# Shaping a nanobody against a recombinase helix

An aspartate stands out on one helix of this target, a recombinase family protein from Bacilli, offering a negative charge beside a stretch of hydrophobic surface. The binder is a nanobody of 126 residues. All structures and effects on binding described here are inferred by computation, and none has been observed experimentally.

Target sequence, possibly a single domain of the protein: MKIGYARVSTGLQNLDLQEDSLKSEGCQKIFTDKISGAKSKRPGLKNAIDFAREGGTIVVWQLDRLGRNMQDLITIVNLLNDRGISFYSIQENITMDKSSSTGQLMFHLFAAFAE

Starting nanobody: QVQLVESGGGLVQAGGSLRLSCAASGRTLSDYAVGWFRQAQGKEREFVATIYWSYDITYYTNSVKGRFTISRDDATNTVYLQMNSLKPEDTAIYYCAAVPGSRLVSGRRRGNYDYWGQGTQVTVSS

Predicted complex (target, then binder):
Amino acid sequence: MKIGYARVSTGLQNLDLQEDSLKSEGCQKIFTDKISGAKSKRPGLKNAIDFAREGGTIVVWQLDRLGRNMQDLITIVNLLNDRGISFYSIQENITMDKSSSTGQLMFHLFAAFAE
Amino acid sequence: QVQLVESGGGLVQAGGSLRLSCAASGRTLSDYAVGWFRQAQGKEREFVATIYWSYDITYYTNSVKGRFTISRDDATNTVYLQMNSLKPEDTAIYYCAAVPGSRLVSGRRRGNYDYWGQGTQVTVSS
């Protein structure tokens, strides 16, 4: 089951773009956070993860919608692993599931952020 | 350097409730994952629950799902374990543990946590 997650600070057009991409990827439901800043809470992300259940997949348009920086992304990957939830980022074409090694995933994340 | 102090343990009848506290000092835990573990006499320390602080994402061992709730309070830098519908099998020393969330490969494994409290005894009588 694919559950979409979108994050914007403002701007209807940016949210519409993310939602369209998530729908095209087959997401059944989309959760949203309209916040910015490193310390802002993310109730949309929490709701998406709670809705997904074990075996589900969180889909984001781009990695920076999931995490604000590398440390944040790694933490989110760890909590998804603990819940047995996979993720997929459309733009970077990066997947994490039960078969992914931590080292392999970290290499892909480092490559994505080296740009 | 993080220091953790558990409190709130005690004796309770089966079916009762207790709330454990894990107060942290030295650093705020906002970037940490915090876990509760328990150790019954003669057994290995086992996983109970974990919270990823910033995200308020939790998960539990199967035997406590629906009965225990882990939560946190930013203002007091404290993690709680609300234990409801307690059973004699829940009798154990309960420990809280912490590690930066980015370094936690699996919250279920006690070896993945850097900091530990001294423990608090919970005894559930029939």

Numbering runs sequentially along each chain and follows no antibody scheme. The aspartate is the target's Asp82, which shares a helical face with Ile74, Thr75, Asn78, Leu79 and Arg83. Nearby lie a second helix, carrying Leu45, Lys46 and Ile49, and a loop containing Lys41. The starting nanobody covers this surface mainly with CDR2, while CDR3 makes backbone hydrogen bonds along the edge. Each mutant is built on the best design so far, called the template, and compared with it.

## 1. Position 103

With aspartate in place of Arg103 in CDR3, the mutant underperforms the template in silico by a wide margin. The arginine only grazes the target's Asn78, yet without it no reliable binding arrangement is predicted. So slight a contact does not explain the result, although reversing a charge could disturb the loop or its approach to the target. The swap is dropped.

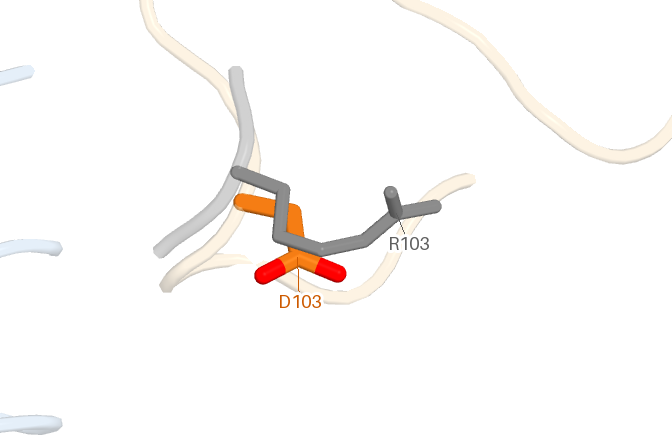
Aspartate (orange) replaces the binder's Arg103 (gray); target residues, blue in the close-ups, are too distant to be drawn here. Dashes in these pictures mark polar contacts in a single prediction; the description keeps to bonds found in a majority of the models.

## 2. Position 57

Leucine in place of Ile57 in CDR2 also underperforms heavily in silico. The isoleucine rests against the target's Lys46, Ile49, Leu79 and Arg83, spanning both helices, whereas the mutant cannot be placed with confidence. The two side chains are isomers, so shape is the likely issue: leucine branches one carbon farther from the backbone. Isoleucine stays.

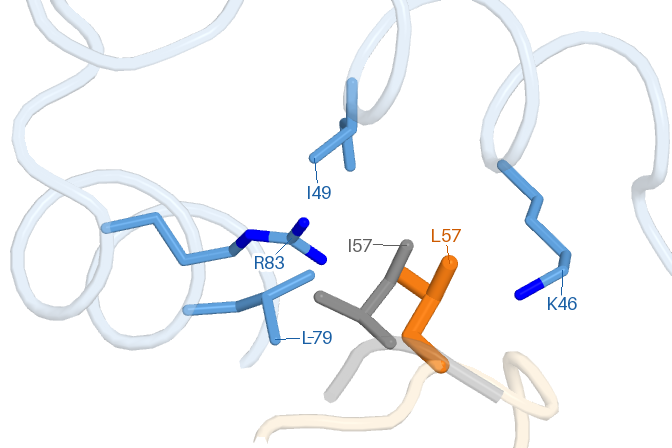
Leucine replaces the binder's Ile57, beside the target's Lys46, Ile49, Leu79 and Arg83.

## 3. Position 52

Putting tryptophan in place of Tyr52 in CDR2 gives a mutant that underperforms in silico. The tyrosine lies against the target's Thr75, Asn78, Leu79 and Asp82 and hydrogen-bonds to Asp82. Tryptophan keeps only the packing on Leu79 and Asp82.

The binder's Ser106 gains a bond to that aspartate, but its Gly101 loses one to the target's Asn78. The larger ring probably seats less well and unsettles CDR3, and the template is unchanged.

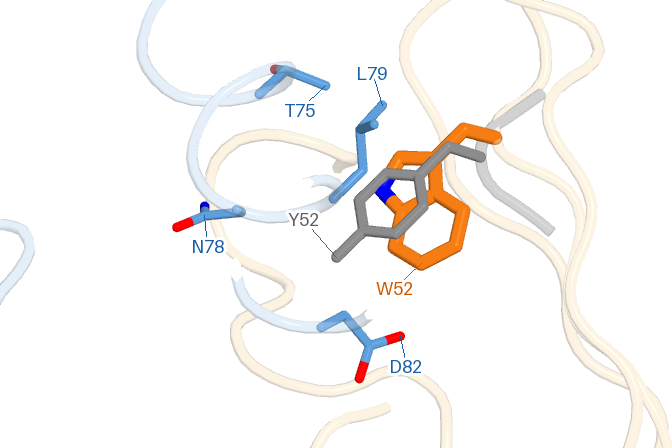
Tryptophan replaces the binder's Tyr52, near the target's Thr75, Asn78, Leu79 and Asp82.

## 4. Positions 31 and 104

This mutant carries glutamate in place of Asp31 in CDR1 and methionine in place of Leu104 in CDR3, and it underperforms in silico. Neither acid at position 31 holds a lasting contact, and methionine preserves leucine's backbone hydrogen bond to the target's Asn78.

The differences lie elsewhere: the binder's Ser102 loses its bond to Asn78 and its Ile57 leaves the target's Arg83, while its Ser106 gains a bond to the target's Asp82. Neither swap can be blamed individually, and neither is kept.

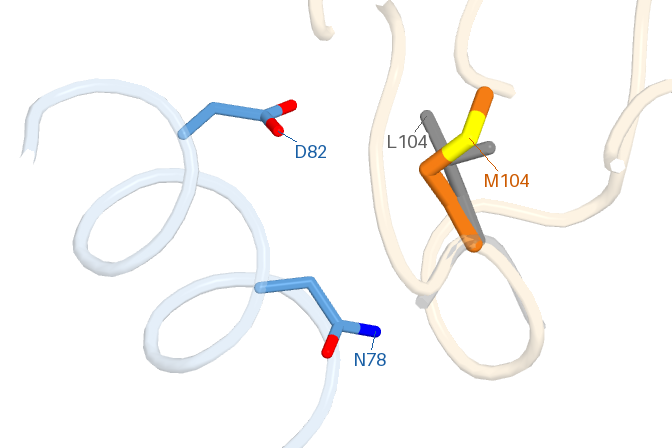
Methionine replaces the binder's Leu104, with the target's Asn78 and Asp82.

## 5. Position 56

Asparagine in place of Asp56 in CDR2 underperforms the template in silico. Both residues lie against the target's Lys46 and hydrogen-bond to it through the backbone. Farther away, the framework's Asp74 loses its salt bridge to the target's Lys41, although the framework's Arg72 also escapes an unfavorable approach to that lysine. Removing a negative charge beside Lys46 may weaken the attraction to this basic patch. Aspartate is retained.

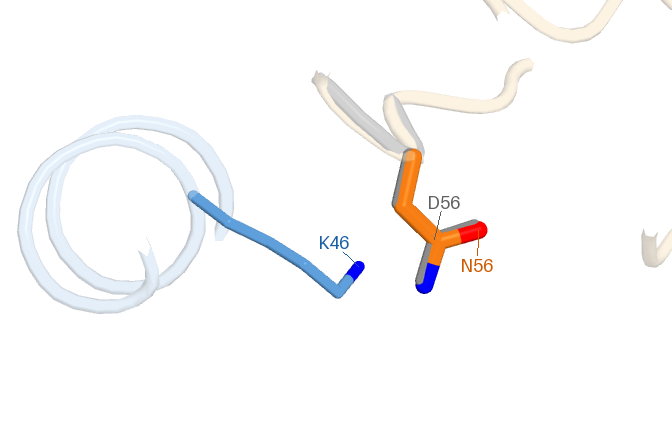
Asparagine replaces the binder's Asp56, next to the target's Lys46.

## 6. Position 102

With phenylalanine in place of Ser102 in CDR3, the mutant outperforms the template in silico. Serine touches the target's Ile74 and makes backbone hydrogen bonds to Thr75 and Asn78. Phenylalanine preserves all of this and reaches the target's Gln71 as well.

The ring plausibly covers more of the helix surface around Ile74, enough to outweigh the loss of the framework's salt bridge to the target's Lys41. This mutant becomes the template.

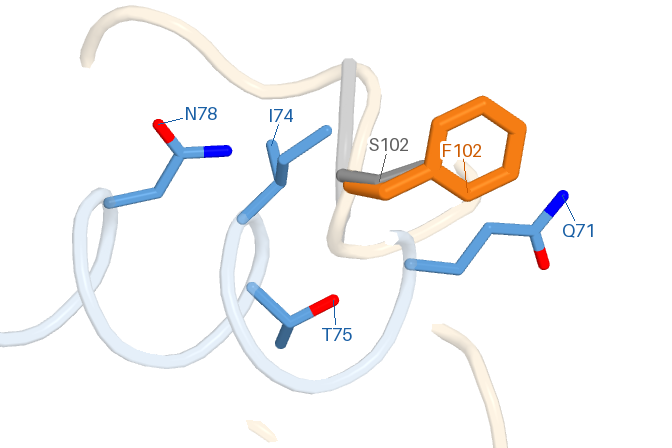
Phenylalanine replaces the binder's Ser102, against the target's Gln71, Ile74, Thr75 and Asn78.

## 7. Positions 104 and 106

Serine in place of Leu104 together with histidine in place of Ser106, both in CDR3, roughly matches the template in silico. Position 104 gives up its backbone bond to the target's Asn78 and now only brushes it, and the binder's Tyr52 loses a bond to the backbone of the same asparagine. Position 106 has marginal contact with the target's Asp82 before and after. This edge seems tolerant, unless the swaps offset each other, and the template stands.

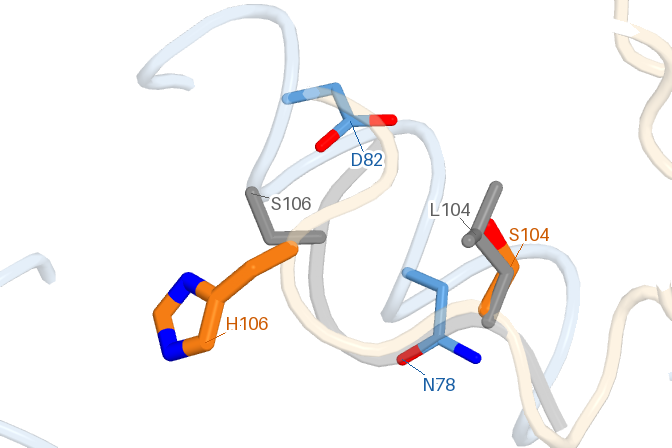
Serine and histidine replace the binder's Leu104 and Ser106, near the target's Asn78 and Asp82.

## 8. Position 102

Threonine in place of Phe102 underperforms in silico, and the drop is large. It still touches the target's Gln71 and Ile74, but the backbone bonds to Thr75 and Asn78 disappear, as does the bond from the binder's Tyr52 to the Asn78 backbone. Serine supports both of this position's bonds, so small size alone cannot account for their loss. Threonine's branch next to the backbone may distort the loop. Phenylalanine stays.

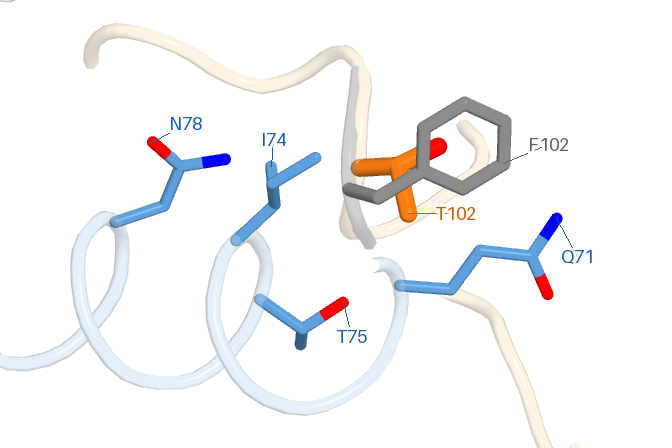
Threonine replaces the binder's Phe102, beside the target's Gln71, Ile74, Thr75 and Asn78.

## 9. Position 55

A mutant with valine in place of Tyr55 in CDR2 underperforms in silico. The tyrosine lies across the target's Thr75, Ile76 and Leu79 and hydrogen-bonds to its Asp72, whereas valine reaches only Ile76. The binder's Tyr52 also loses its bonds to the target's Asn78 and Asp82.

New links to Asp82 from the binder's Ser106 and Arg108 evidently do not compensate. Valine appears too short and has no polar tip, and it is discarded.

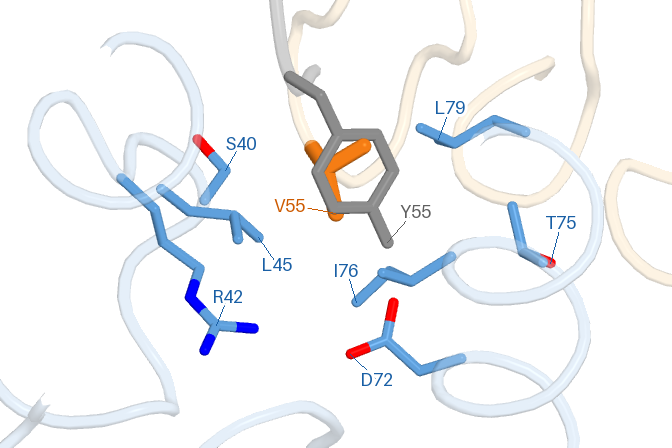
Valine replaces the binder's Tyr55, among target residues including Asp72, Thr75, Ile76 and Leu79.

## 10. Position 30

Tryptophan in place of Ser30 in CDR1 outperforms the template in silico. Serine has no persistent contact, but the indole settles against the target's Lys39, Ser40 and Lys41. A broad ring suits such a loop because lysines offer long hydrocarbon stems beneath their charged tips.

The framework's Asp74 regains its salt bridge to Lys41, while the binder's Tyr52 loses its packing on the target's Asp82 but keeps the hydrogen bond. The added foothold probably explains the gain, and this mutant is the new template.

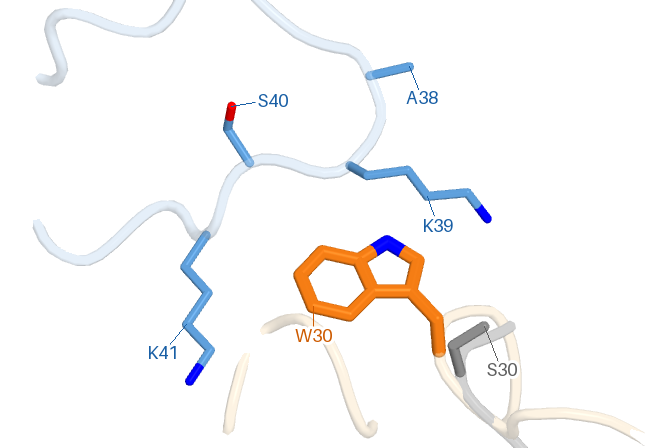
Tryptophan replaces the binder's Ser30, alongside the target's Ala38, Lys39, Ser40 and Lys41.

## 11. Position 52

With phenylalanine in place of Tyr52, the design underperforms in silico. The ring still meets the target's Thr75 and Leu79, but the hydrogen bond to Asp82 and the packing on Asn78 are gone. As with tryptophan, the binder's Gly101 loses its bond to Asn78 and its Ile57 parts from the target's Arg83. Since only a hydroxyl is removed, that group seems to hold the ring and its neighbors in position. Tyrosine remains.

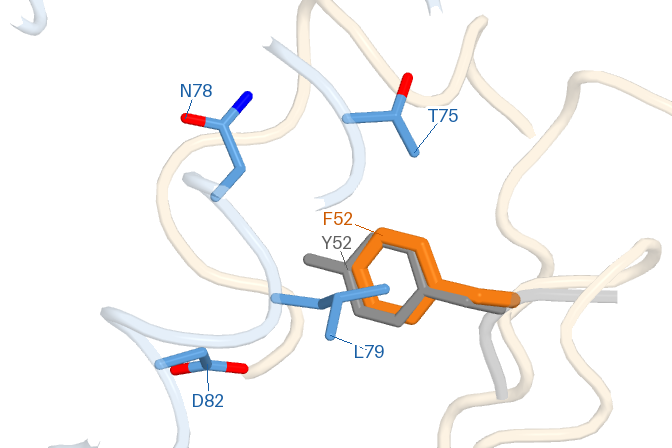
Phenylalanine replaces the binder's Tyr52, near the target's Thr75, Asn78, Leu79 and Asp82.

## 12. Positions 52 and 58

Combining serine in place of Tyr52 with isoleucine in place of Thr58, both in CDR2, underperforms severely in silico. The template has the tyrosine's contacts along the helix and a backbone bond from Thr58 to the target's Arg83, but the mutant yields no dependable complex. Losing the ring is a plausible cause, though the effect of the isoleucine cannot be separated from it. Both swaps are dropped.

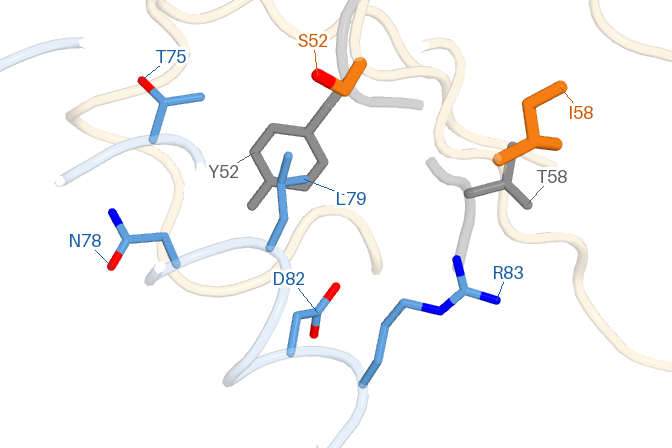
Serine and isoleucine replace the binder's Tyr52 and Thr58, with the target's Thr75, Asn78, Leu79, Asp82 and Arg83.

## 13. Position 57

Phenylalanine in place of Ile57 strongly underperforms the template in silico. It keeps the target's Lys46, Ile49 and Leu79 within reach but loses Arg83. The binder's Tyr52 and Gly101 give up contacts with the target's Asn78, although its Tyr59 gains a bond to Asp82. Taken with the leucine mutant, this suggests a snug space that resists bulk far from the backbone. The template is kept.

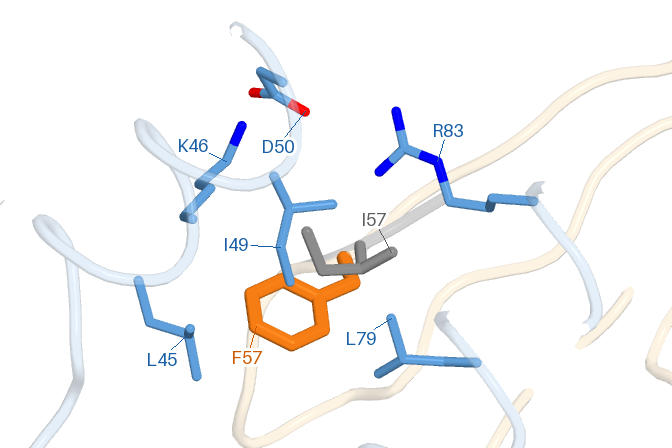
Phenylalanine replaces the binder's Ile57, among target residues including Lys46, Ile49, Leu79 and Arg83.

## 14. Position 55

The mutant with methionine in place of Tyr55 underperforms in silico by a large margin. Methionine touches the target's Thr75 and Ile76 but gives up Leu45, Leu79 and the hydrogen bond to Asp72. The binder's Trp30 also slips from the target's Ser40 and Lys41, despite new contacts along CDR2.

Neither valine nor methionine substitutes for tyrosine, which suggests that the site needs a flat ring, a terminal hydroxyl or both. The swap is not carried forward.

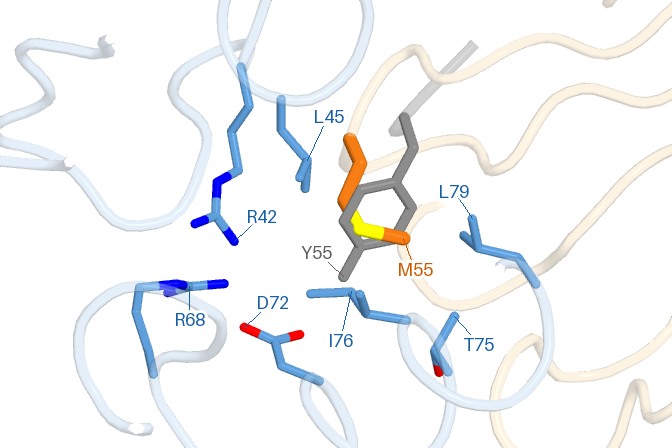
Methionine replaces the binder's Tyr55, among target residues including Leu45, Asp72, Thr75, Ile76 and Leu79.

## 15. Position 56

Serine in place of Asp56 underperforms in silico. It still rests on the target's Lys46 but loses the backbone hydrogen bond, and the binder's Trp30 no longer touches the target's Lys41. Asparagine keeps that bond and also falls short, so the missing negative charge is the likelier common cause. Aspartate stays.

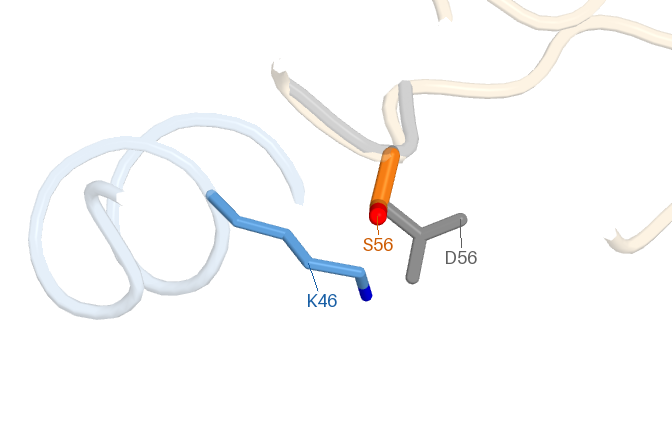
Serine replaces the binder's Asp56, next to the target's Lys46.

## 16. Positions 57 and 108

With serine in place of Ile57 in CDR2 and lysine in place of Arg108 in CDR3, the mutant underperforms in silico. Serine touches the target's Leu79 and hydrogen-bonds to Arg83, but leaves Lys46 and Ile49. The binder's Asp56 and Thr58 lose their backbone bonds on either side of it.

At position 108, a glancing contact with the target's Asp82 fades away. Reduced hydrophobic packing at 57 may matter more, but the pair does not isolate it, and neither swap is adopted.

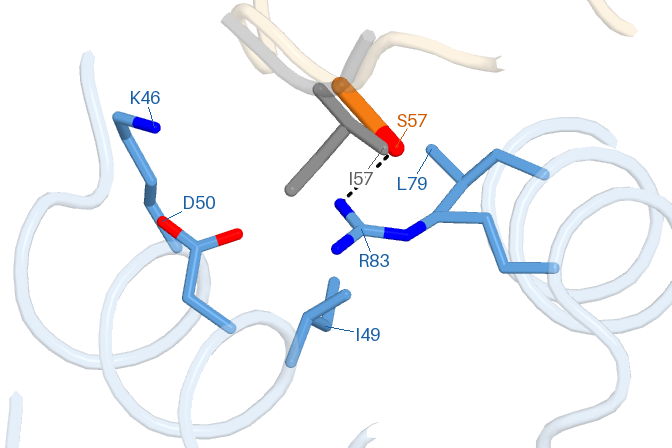
Serine replaces the binder's Ile57, near target residues including Lys46, Ile49, Leu79 and Arg83.

## 17. Positions 57 and 104

Valine in place of Ile57, paired with isoleucine in place of Leu104, outperforms the template in silico. Valine releases the target's Lys46 but holds Ile49, Leu79 and Arg83. Isoleucine packs against the target's Asn78, where leucine makes a backbone bond. The binder's Ser106 gains a bond to the target's Asp82, and its Phe102 loses one to Asn78.

Valine shares isoleucine's branch next to the backbone, which may be why it fits where leucine and phenylalanine fare poorly. The credit cannot be divided between the swaps, and both enter the template.

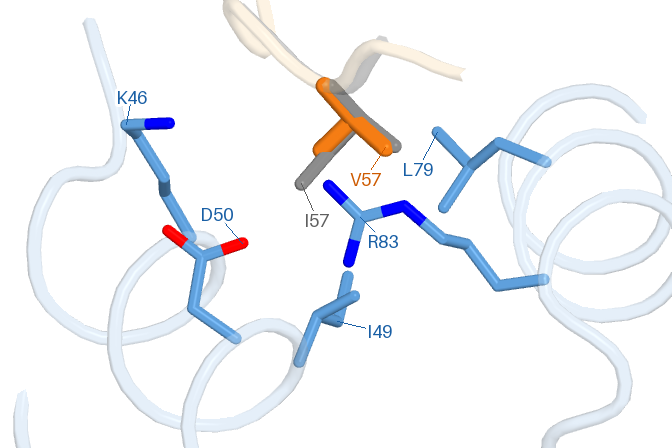
Valine replaces the binder's Ile57, near target residues including Lys46, Ile49, Leu79 and Arg83.

## 18. Positions 54 and 107

Glutamine in place of Ser54 in CDR2, with leucine in place of Gly107 in CDR3, underperforms in silico. Position 54 trades a faint contact with the target's Lys41 for another with its Asp72. Position 107 loses its backbone bond to the target's Asp82, as the binder's Ser106 loses its own bond there, and the binder's Ile104 leaves the target's Asn78.

New contacts from the binder's Tyr55 and Arg103 apparently do not make up the difference. Glycine may permit a turn that leucine hinders, although the pairing leaves this uncertain. Neither swap is kept.

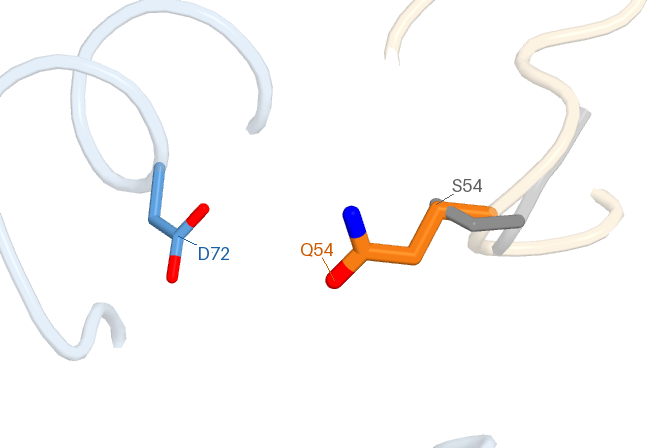
Glutamine replaces the binder's Ser54, near the target's Asp72.

## What the predictions favor

The best design is mutant 17, which carries Trp30, Val57, Phe102 and Ile104. It far outperforms the starting nanobody in silico, and its interface is predicted with confidence.

Final sequence: QVQLVESGGGLVQAGGSLRLSCAASGRTLWDYAVGWFRQAQGKEREFVATIYWSYDVTYYTNSVKGRFTISRDDATNTVYLQMNSLKPEDTAIYYCAAVPGFRIVSGRRRGNYDYWGQGTQVTVSS

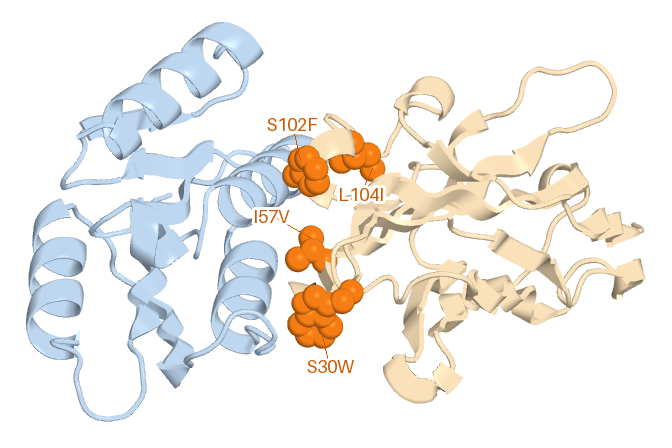
The final complex, with the target pale blue, the binder pale orange and the side chains that differ from the start as orange spheres.

The predictions favor a CDR2 core built on two tyrosines. The binder's Tyr52 covers the target's Thr75, Asn78 and Leu79 and bonds to Asp82, while its Tyr55 covers Leu45, Thr75, Ile76 and Leu79 and bonds to Asp72. Position 56 is best left acidic beside the target's Lys46. Position 57 suits a compact hydrophobic residue branched next to the backbone, either valine or isoleucine.

At the edges, aromatic rings improve predicted binding: tryptophan at 30 against the target's lysine-bearing loop, and phenylalanine at 102 against its Gln71 and Ile74. In the final model, the binder's Ser106, Gly107 and Arg108 gather around the target's Asp82 with hydrogen bonds and a salt bridge.

The computed results argue against replacing either tyrosine, neutralizing position 56, placing leucine or phenylalanine at 57, putting threonine at 102 or reversing the charge at 103. More tentatively, they favor keeping Gly107, so that the CDR3 backbone can stay close to the target's Asp82.